How does a protein grip a site made largely of greasy side chains, with only a few polar groups to hold it in register? That is the problem posed by this patch on a YybH family protein from Endozoicomonas, and the binder facing it is a nanobody. Every structure and effect described here comes from computer prediction, and none has been checked by experiment.

The target sequence: MMLINEIFPAVESASRAWRMAFNSGDLIGFSAFYEKNAVLHISPFGSYSGVDEIKAFWQSLIDQDLKVLEYFGIQMTRVAGDQIILRGSWTMNKASGLIHKELWALQDNGYVLMREAELEAVV

The starting nanobody: QVQLQESGGGLVQPGGSLRLSCAASGSTFIFDVNGWYRQAPGKQRELVAAIFSGGLTYYADSVKGRFTISRDNAKNTVYLQMNSLKPEDTAVYYCTAIDFSLNRRYWGQGTQVTVSS

Predicted complex (target, then binder):
């Protein structure tokens, strides 16, 4: 079981690994980042429930040559003993926006998974 | 410099169609995002539709299935095809363009769309 004081580094690493996977253009292992029933809300596009819909959305951005995803101004807050909210802003080569919430939760197996994300794209 | 010019607005009966155009001058760059906003009297400006340079589109729920955004890169022009128009669609429509590399957003001056009997 992960110690409580290790959850921040674990989330930082998982979020960075997620960005590296997106930037590689290979989403085969993408389900390993998410809880089974995870939800992505991304204004103005809408909501995507479950890993398959979330993966399809991110794949659609890759297919349109959106790449070089970077996060800036990251702030992480523990909202429960086993949950972290990450906030900040994001940029890509041809888009930018805000991270209102990336909710990561510690699992029984010791890994952290994304439960919910609430993002905004500048339009 | 860069200027956006809307055209194609006017008066139309409910159920009718209009096509708005937004021509960009003063730039040969393809913008990263083009969009249409609208503002009815006494209401806040709202996003109606957007198109990214790669073709990804967005539509507000109130216009899905009736409006289509498109762009012609050779003419540096963005279109909004508006079908099955309703009185609720009455507003001034503004086009916008974003160039993230220059950190610039541009707005047109707006074109009036009025849907009434």
């Amino acid at each position: 079981m992960m110690l409580i004081n290790e959850i921040f580094p674990a989330v930082e690493s998982a979020s960075r690994a997620w960005r590296m996977a997106f930037n590689s253009g290979d989403l085969i292992g993408f389900s390993a980042f998410y809880e089974k029933n995870a939800v992505l809300h991304i204004s103005p596009f809408g909501s995507y429930s479950g890993v398959d819909e979330i993966k399809a959305f991110w794949q659609s951005l890759i297919d349109q040559d959106l790449k070089v995803l970077e996060y800036f101004g990251i702030q992480m807050t523990r909202v429960a003993g086993d949950q972290i909210i990450l906030r900040g802003s994001w940029t890509m080569n041809k888009a930018s926006g805000l991270i209102h919430k990336e909710l990561w939760a510690l699992q029984d197996n010791g890994y952290v998974l994304m439960r919910e994300a609430e993002l905004e794209a500048v339009v | 410099q860069v200027q956006l010019q809307e055209s194609g607005g006017g008066l139309v009966q409910p159920g009718g169609s209009l096509r708005l155009s937004c021509a960009a001058s003063g730039s040969t760059f393809i913008f990263d995002v083009n969009g249409w906003y609208r503002q009815a009297p006494g209401k806040q400006r709202e996003l109606v539709a957007a198109i990214f340079s790669g073709g990804l589109t967005y539509y507000a729920d109130s216009v899905k299935g009736r409006f289509t955004i498109s762009r012609d890169n050779a003419k540096n022009t963005v279109y909004l095809q508006m079908n099955s128009l309703k009185p609720e669609d009455t507003a001034v429509y503004y086009c916008t363009a974003i160039d993230f590399s220059l950190n610039r957003r541009y707005w047109g001056q707006g074109t009036q769309v009025t849907v009434s009997s």

Numbering runs sequentially along each chain, with no antibody scheme. The target offers Pro44 in a loop beside Phe45 on a strand, a helical stretch carrying Phe57, Leu61 and Gln64, a segment from Lys94 to Ser96, and Val122 and Val123 at the end of the chain. The nanobody meets these mainly with its CDR2 and CDR3 loops and framework residues Tyr37 and Leu47. Each round mutates the current lead, the best design so far, and is compared with it.

Round 1 tries L56E in CDR2, where the leucine rests against the target's Phe45 and Gln64 and hydrogen bonds to Gln64 through its backbone. Computed binding goes down. No reliable pose emerges, plausibly because a charged carboxylate is a poor partner for a phenyl ring.

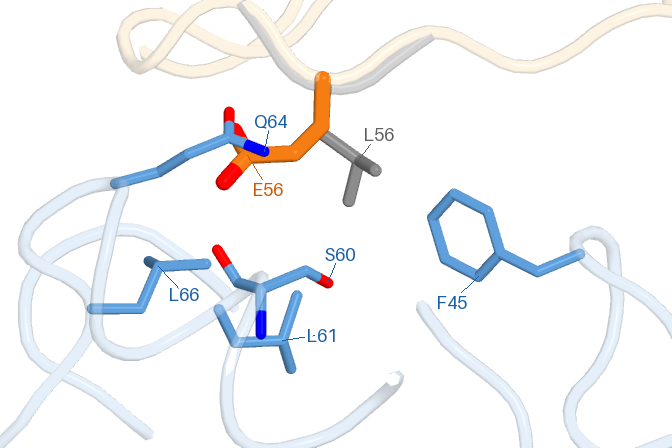
L56E overlaid on the earlier pose near the target's Phe45, Leu61 and Gln64, with the old side chain gray, the new one orange and target residues blue. Here and below, any dashes link polar atoms that lie close in one sampled model; the text counts only contacts that most of the models share.

Round 2 brings Y58G, removing a CDR2 ring that lies on the target's Pro44 and Phe45. The variant scores far above the starting design and becomes the current lead. Glycine only grazes those residues, but the binder's Tyr59 gains a backbone-to-backbone hydrogen bond with Pro44, and its Val33 and Tyr37 now press on the target's Val123. The ring seems to have been holding the two proteins apart.

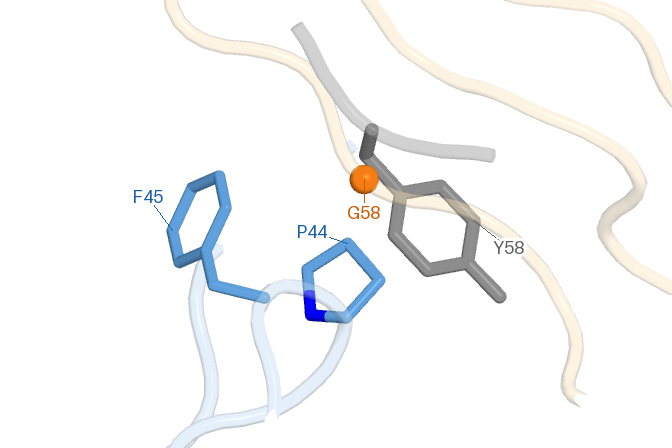
Y58G beside the target's Pro44 and Phe45.

In round 3, I98Y replaces a CDR3 isoleucine that touches the target's Val122 and Val123. It underperforms badly in silico. The tyrosine reaches only Val122, and the binder's Tyr37 stops packing against Val123, suggesting that a ring is too bulky here.

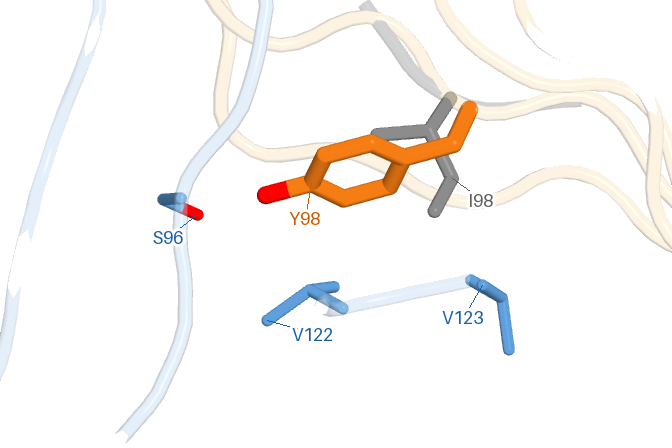
I98Y with the target's Ser96, Val122 and Val123.

Round 4 tests G54P, at a CDR2 glycine that just brushes the target's Gln64. Computed binding falls sharply. Proline does lean on Gln64, but the binder's Phe52 loses the target's Ala95. The loop may need a backbone shape that glycine adopts easily.

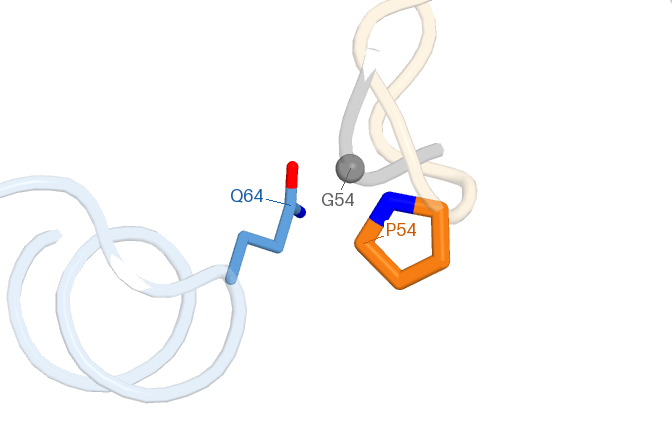
G54P next to the target's Gln64.

Round 5 makes A50L, enlarging a CDR2 alanine that sits against the target's Val123. This scores below the current lead. Leucine touches both Val123 and Phe45, and the binder's Phe52 trades the target's Ala95 for Leu66. Framework residues Tyr37 and Leu47 both lose their packing on Val123, so the added bulk probably displaces useful neighbors.

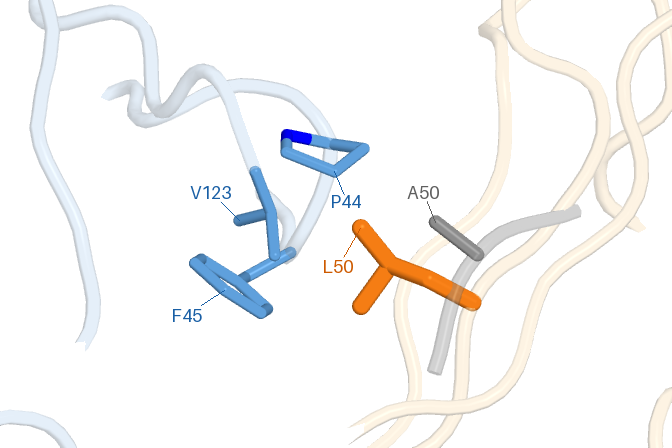
A50L among the target's Pro44, Phe45 and Val123.

Round 6 returns to the isoleucine on the target's two valines with I98F. Computed binding drops steeply. Phenylalanine finds no stable contact, and the binder's Phe52, Leu56 and Phe100 lose the target's Ala95, Leu61 and Val122, respectively. With or without a hydroxyl, a ring appears to be the wrong shape.

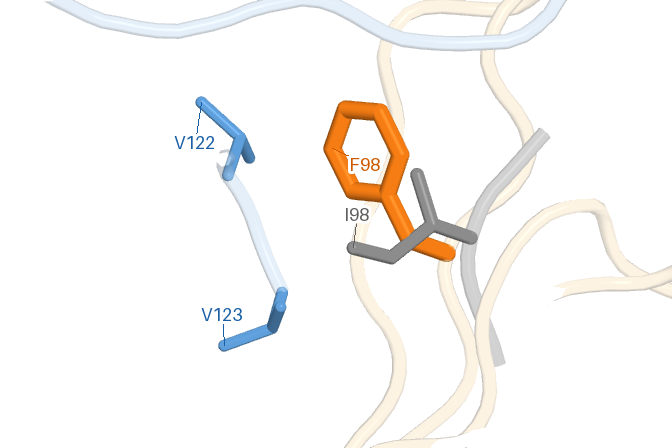
I98F near the target's Val122 and Val123.

Round 7 introduces V33Y in CDR1, where the valine touches the target's Val123. The design scores far below the current lead. Its pose is uncertain, though crowding around Val123 is a reasonable guess at the cause.

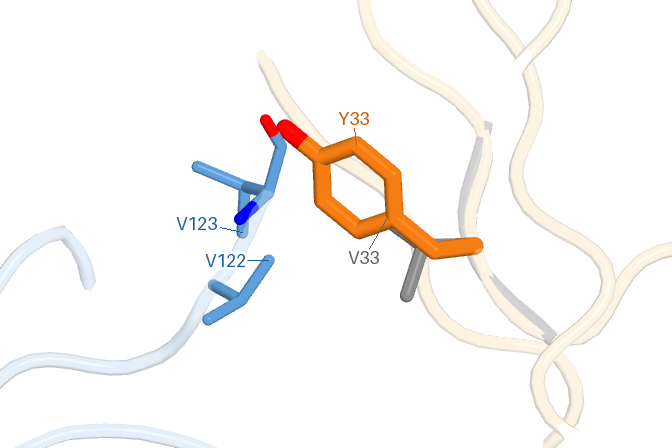
V33Y superimposed on the earlier pose, with the target's Val122 and Val123.

Round 8 is G54S, at the glycine skimming the target's Gln64. It underperforms by a wide margin in silico. Serine hydrogen bonds to the target's Ser60, but the nanobody docks differently, and the new bond apparently cannot make up for the move.

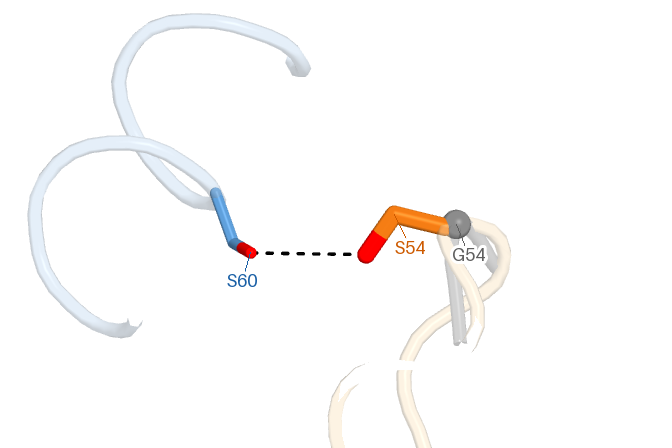
G54S and the target's Ser60, with the old binder overlaid on the new pose.

Round 9 combines S53L+F100Y. The CDR2 serine hardly reaches the target's Lys94, while the CDR3 phenylalanine spans its Lys94, Ala95, Ser96 and Val122. Computed binding goes down a long way. Leu53 stays marginal, and Tyr100 touches only the target's Asn93 and Lys94. The hydroxyl may pull the ring from its seat, though neither mutation is tested alone.

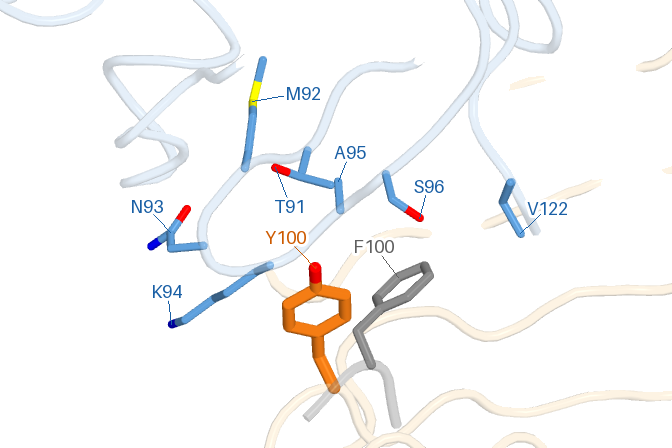
F100Y with the target's Asn93, Lys94, Ala95, Ser96 and Val122.

Round 10 tries G58I, at the glycine lightly touching the target's Pro44 and Phe45. It scores far below the current lead. Isoleucine packs against both, and the binder's Leu56 exchanges the target's Leu61 for Gln64, but the backbone bond from Tyr59 to Pro44 disappears. Like the original tyrosine, isoleucine probably prevents a close approach.

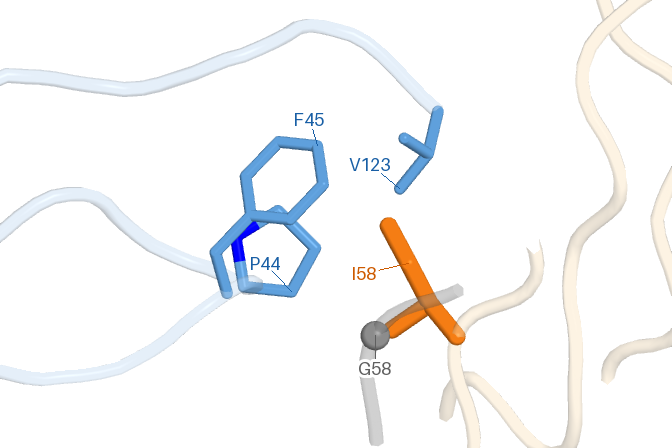
G58I with the target's Pro44, Phe45 and Val123.

Round 11 pairs G54N+Y59I in CDR2, changing the glycine near the target's Gln64 and the tyrosine whose backbone bonds to its Pro44. Computed binding plunges. No dependable pose is found, so contacts cannot say which mutation is responsible.

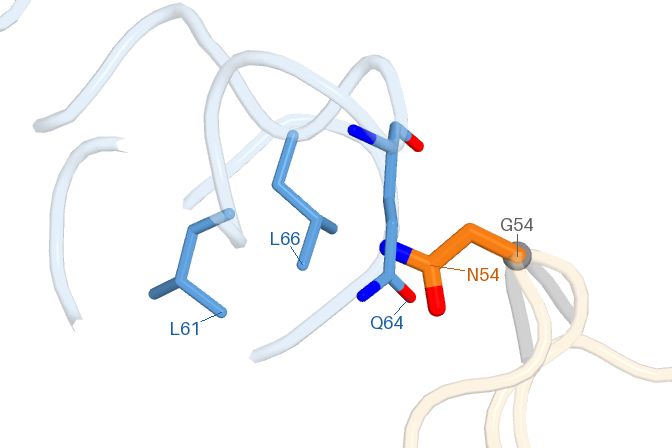
G54N laid over the earlier pose, near the target's Leu61, Gln64 and Leu66.

In round 12, G54T+F100I alters that same glycine and the ring covering the target's Lys94, Ala95, Ser96 and Val122. The pair heavily underperforms in silico. Again the pose is unresolved, and either a constrained loop or the missing ring could be at fault.

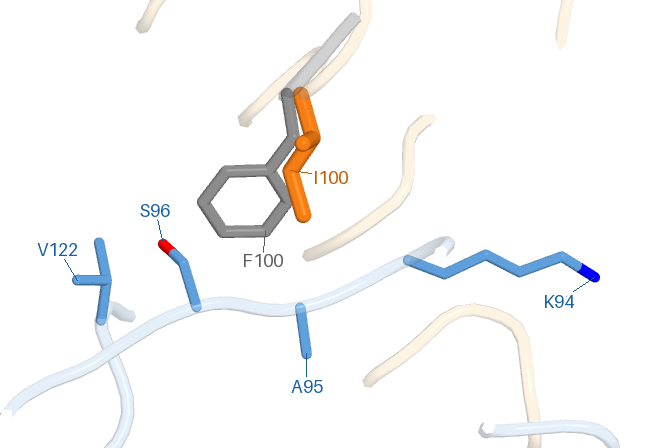
F100I overlaid on the earlier pose, with the target's Lys94, Ala95, Ser96 and Val122.

Round 13 uses I98A to shorten the side chain on the target's Val122 and Val123. It scores below the current lead, though less severely than the aromatic versions. Alanine holds no lasting contact, and the binder's Phe52 loses Val123. Isoleucine seems to fill a space that alanine leaves empty and rings overfill.

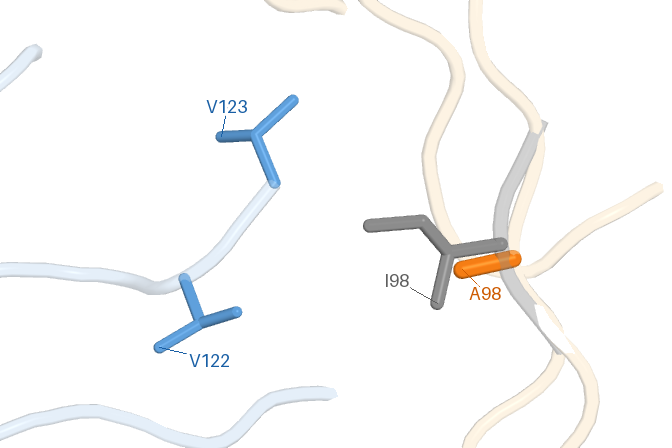
I98A beside the target's Val122 and Val123.

Round 14 applies F52L+Y59I in CDR2. The phenylalanine touches the target's Phe45, Ala95 and Val123, and the tyrosine supplies the backbone bond to its Pro44. Computed binding goes up, and both mutations join Y58G in the current lead. Leu52 keeps only Phe45, Ile59 barely meets Pro44, and the binder's Leu56 moves from the target's Leu61 to Phe57. The loop may settle more comfortably, but the contacts do not clearly explain the gain, and neither mutation can claim it alone.

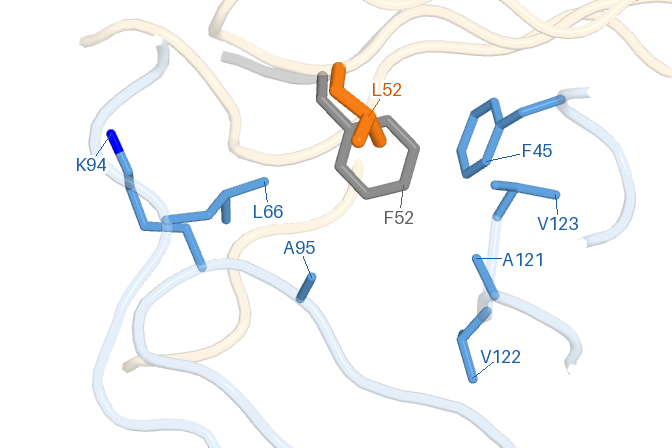
F52L with the target's Phe45, Ala95 and Val123 among the surrounding residues.

Round 15 tests G55W, at another CDR2 glycine on the fringe of the target's Gln64. It scores about level with the current lead, which stays in place. Tryptophan spreads over the target's Ser60, Leu61 and Gln64, so this edge seems to have room for bulk without rewarding it.

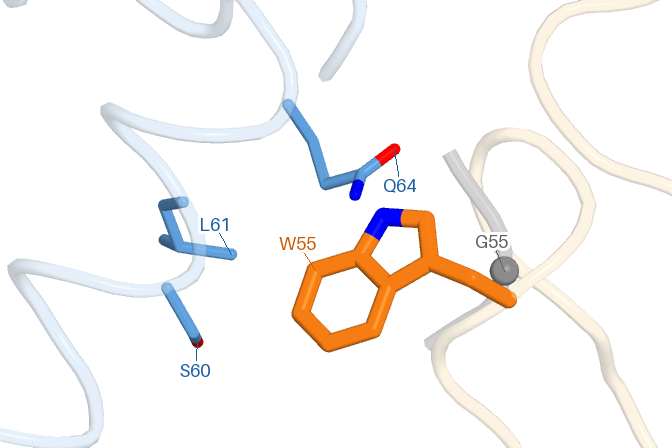
G55W against the target's Ser60, Leu61 and Gln64.

Round 16 combines S53R+G54S, at residues that only graze the target's Lys94 and Gln64, respectively. Computed binding is essentially unchanged, and the pair is not kept. In a different pose, Arg53 packs against Gln64 with a backbone hydrogen bond, and Ser54 bonds to the target's Ser60. Arginine may offset the cost of serine seen in round 8, but the lead has also changed since then.

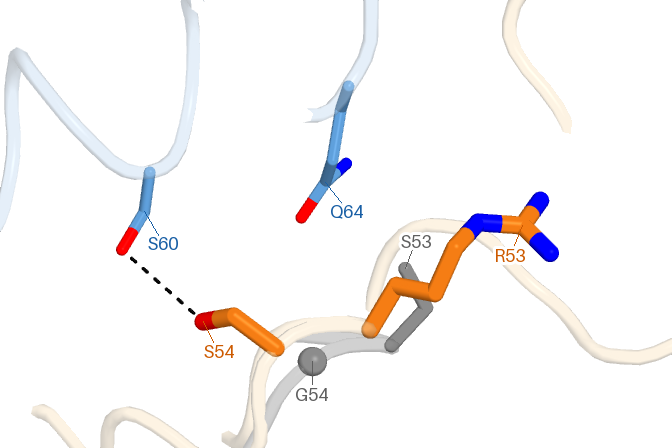
S53R+G54S with the target's Ser60 and Gln64, the old binder overlaid on the new pose.

Round 17 makes V33I+L52F, where the valine touches the target's Val123 and the leucine its Phe45. The variant scores far below the current lead. Ile33 keeps Val123, Phe52 touches both residues, and the binder's Ile59 gains the backbone bond to the target's Pro44. However, the binder's Asp32, Leu56 and Phe100 lose the target's Lys94, Phe57 and Val122, respectively. Together, the larger side chains may overcrowd Val123.

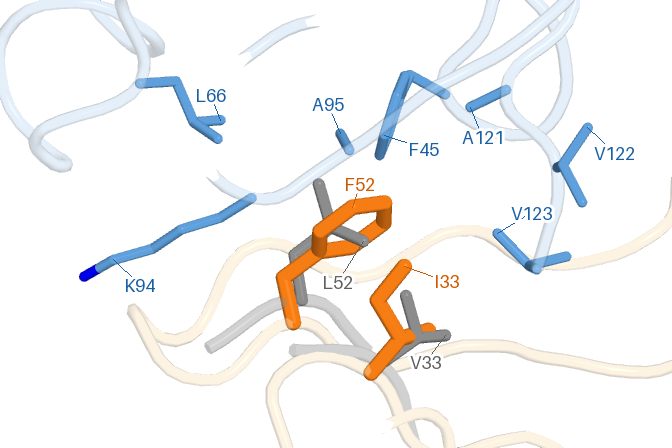
V33I+L52F with the target's Phe45, Lys94, Val122 and Val123 among the surrounding residues.

Round 18 tries R105D, reversing the charge of a CDR3 arginine that hydrogen bonds to the backbone of the target's Val123. Computed binding falls a great deal. The pose shifts, and aspartate merely rests against Val123. It cannot donate arginine's hydrogen bond, and it may be repelled by the carboxylate that ends the target chain as modelled.

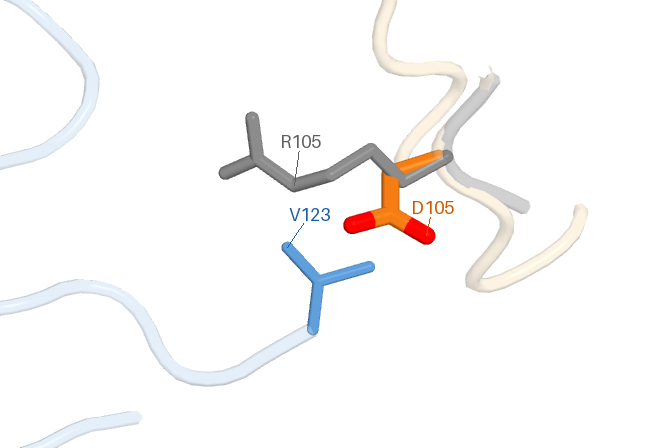
R105D and the target's Val123, with the old binder superimposed on the new pose.

Round 19 introduces G58T, at the glycine just short of the target's Pro44 and Phe45. It underperforms in silico. Threonine touches both and hydrogen bonds to the Pro44 backbone, while the binder's Phe100 gains the target's Ser96 and its Leu56 loses Phe57. Even this modest side chain seems to cost more in fit than its bond repays.

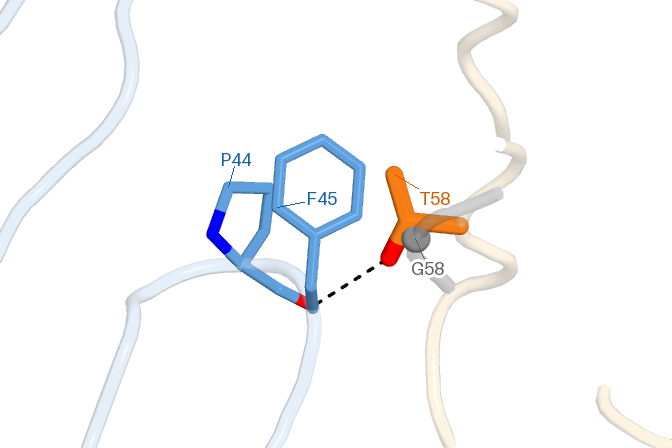
G58T beside the target's Pro44 and Phe45.

The best design overall comes from round 14 and carries F52L+Y58G+Y59I. It scores far above the starting nanobody, with a confidently predicted interface.

Its sequence: QVQLQESGGGLVQPGGSLRLSCAASGSTFIFDVNGWYRQAPGKQRELVAAILSGGLTGIADSVKGRFTISRDNAKNTVYLQMNSLKPEDTAVYYCTAIDFSLNRRYWGQGTQVTVSS

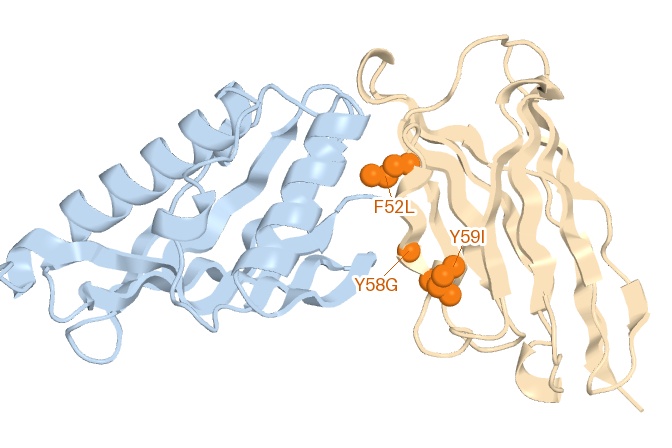
The whole final complex, with the target pale blue, the binder pale orange and side chains that differ from the start as orange spheres.

What the predictions favor is a snug, mostly aliphatic cradle for the target's Val123, built from the binder's Val33, Tyr37, Leu47, Ala50 and Ile98, with Tyr37 and Arg105 hydrogen bonding to its backbone. Keep position 50 small, position 98 medium-sized and aliphatic, and position 105 a positively charged donor. Avoid rings at 33 and 98.

Around that center, the predictions favor binder leucines at 52 and 56 against the target's Phe45, with Leu56 also reaching Phe57 and bonding to Gln64. Leu52 has support only in company with Ile59. The binder's Phe100 covers the target's Lys94, Ala95 and Val122, although its replacements are tested only in pairs. Glycine is the preferred residue at 58, opposite the target's Pro44, and the safest at 54. Avoid acidic residues at 56 and 105, and be wary of bulk added just to make contacts, since on this target it often comes with lower computed binding.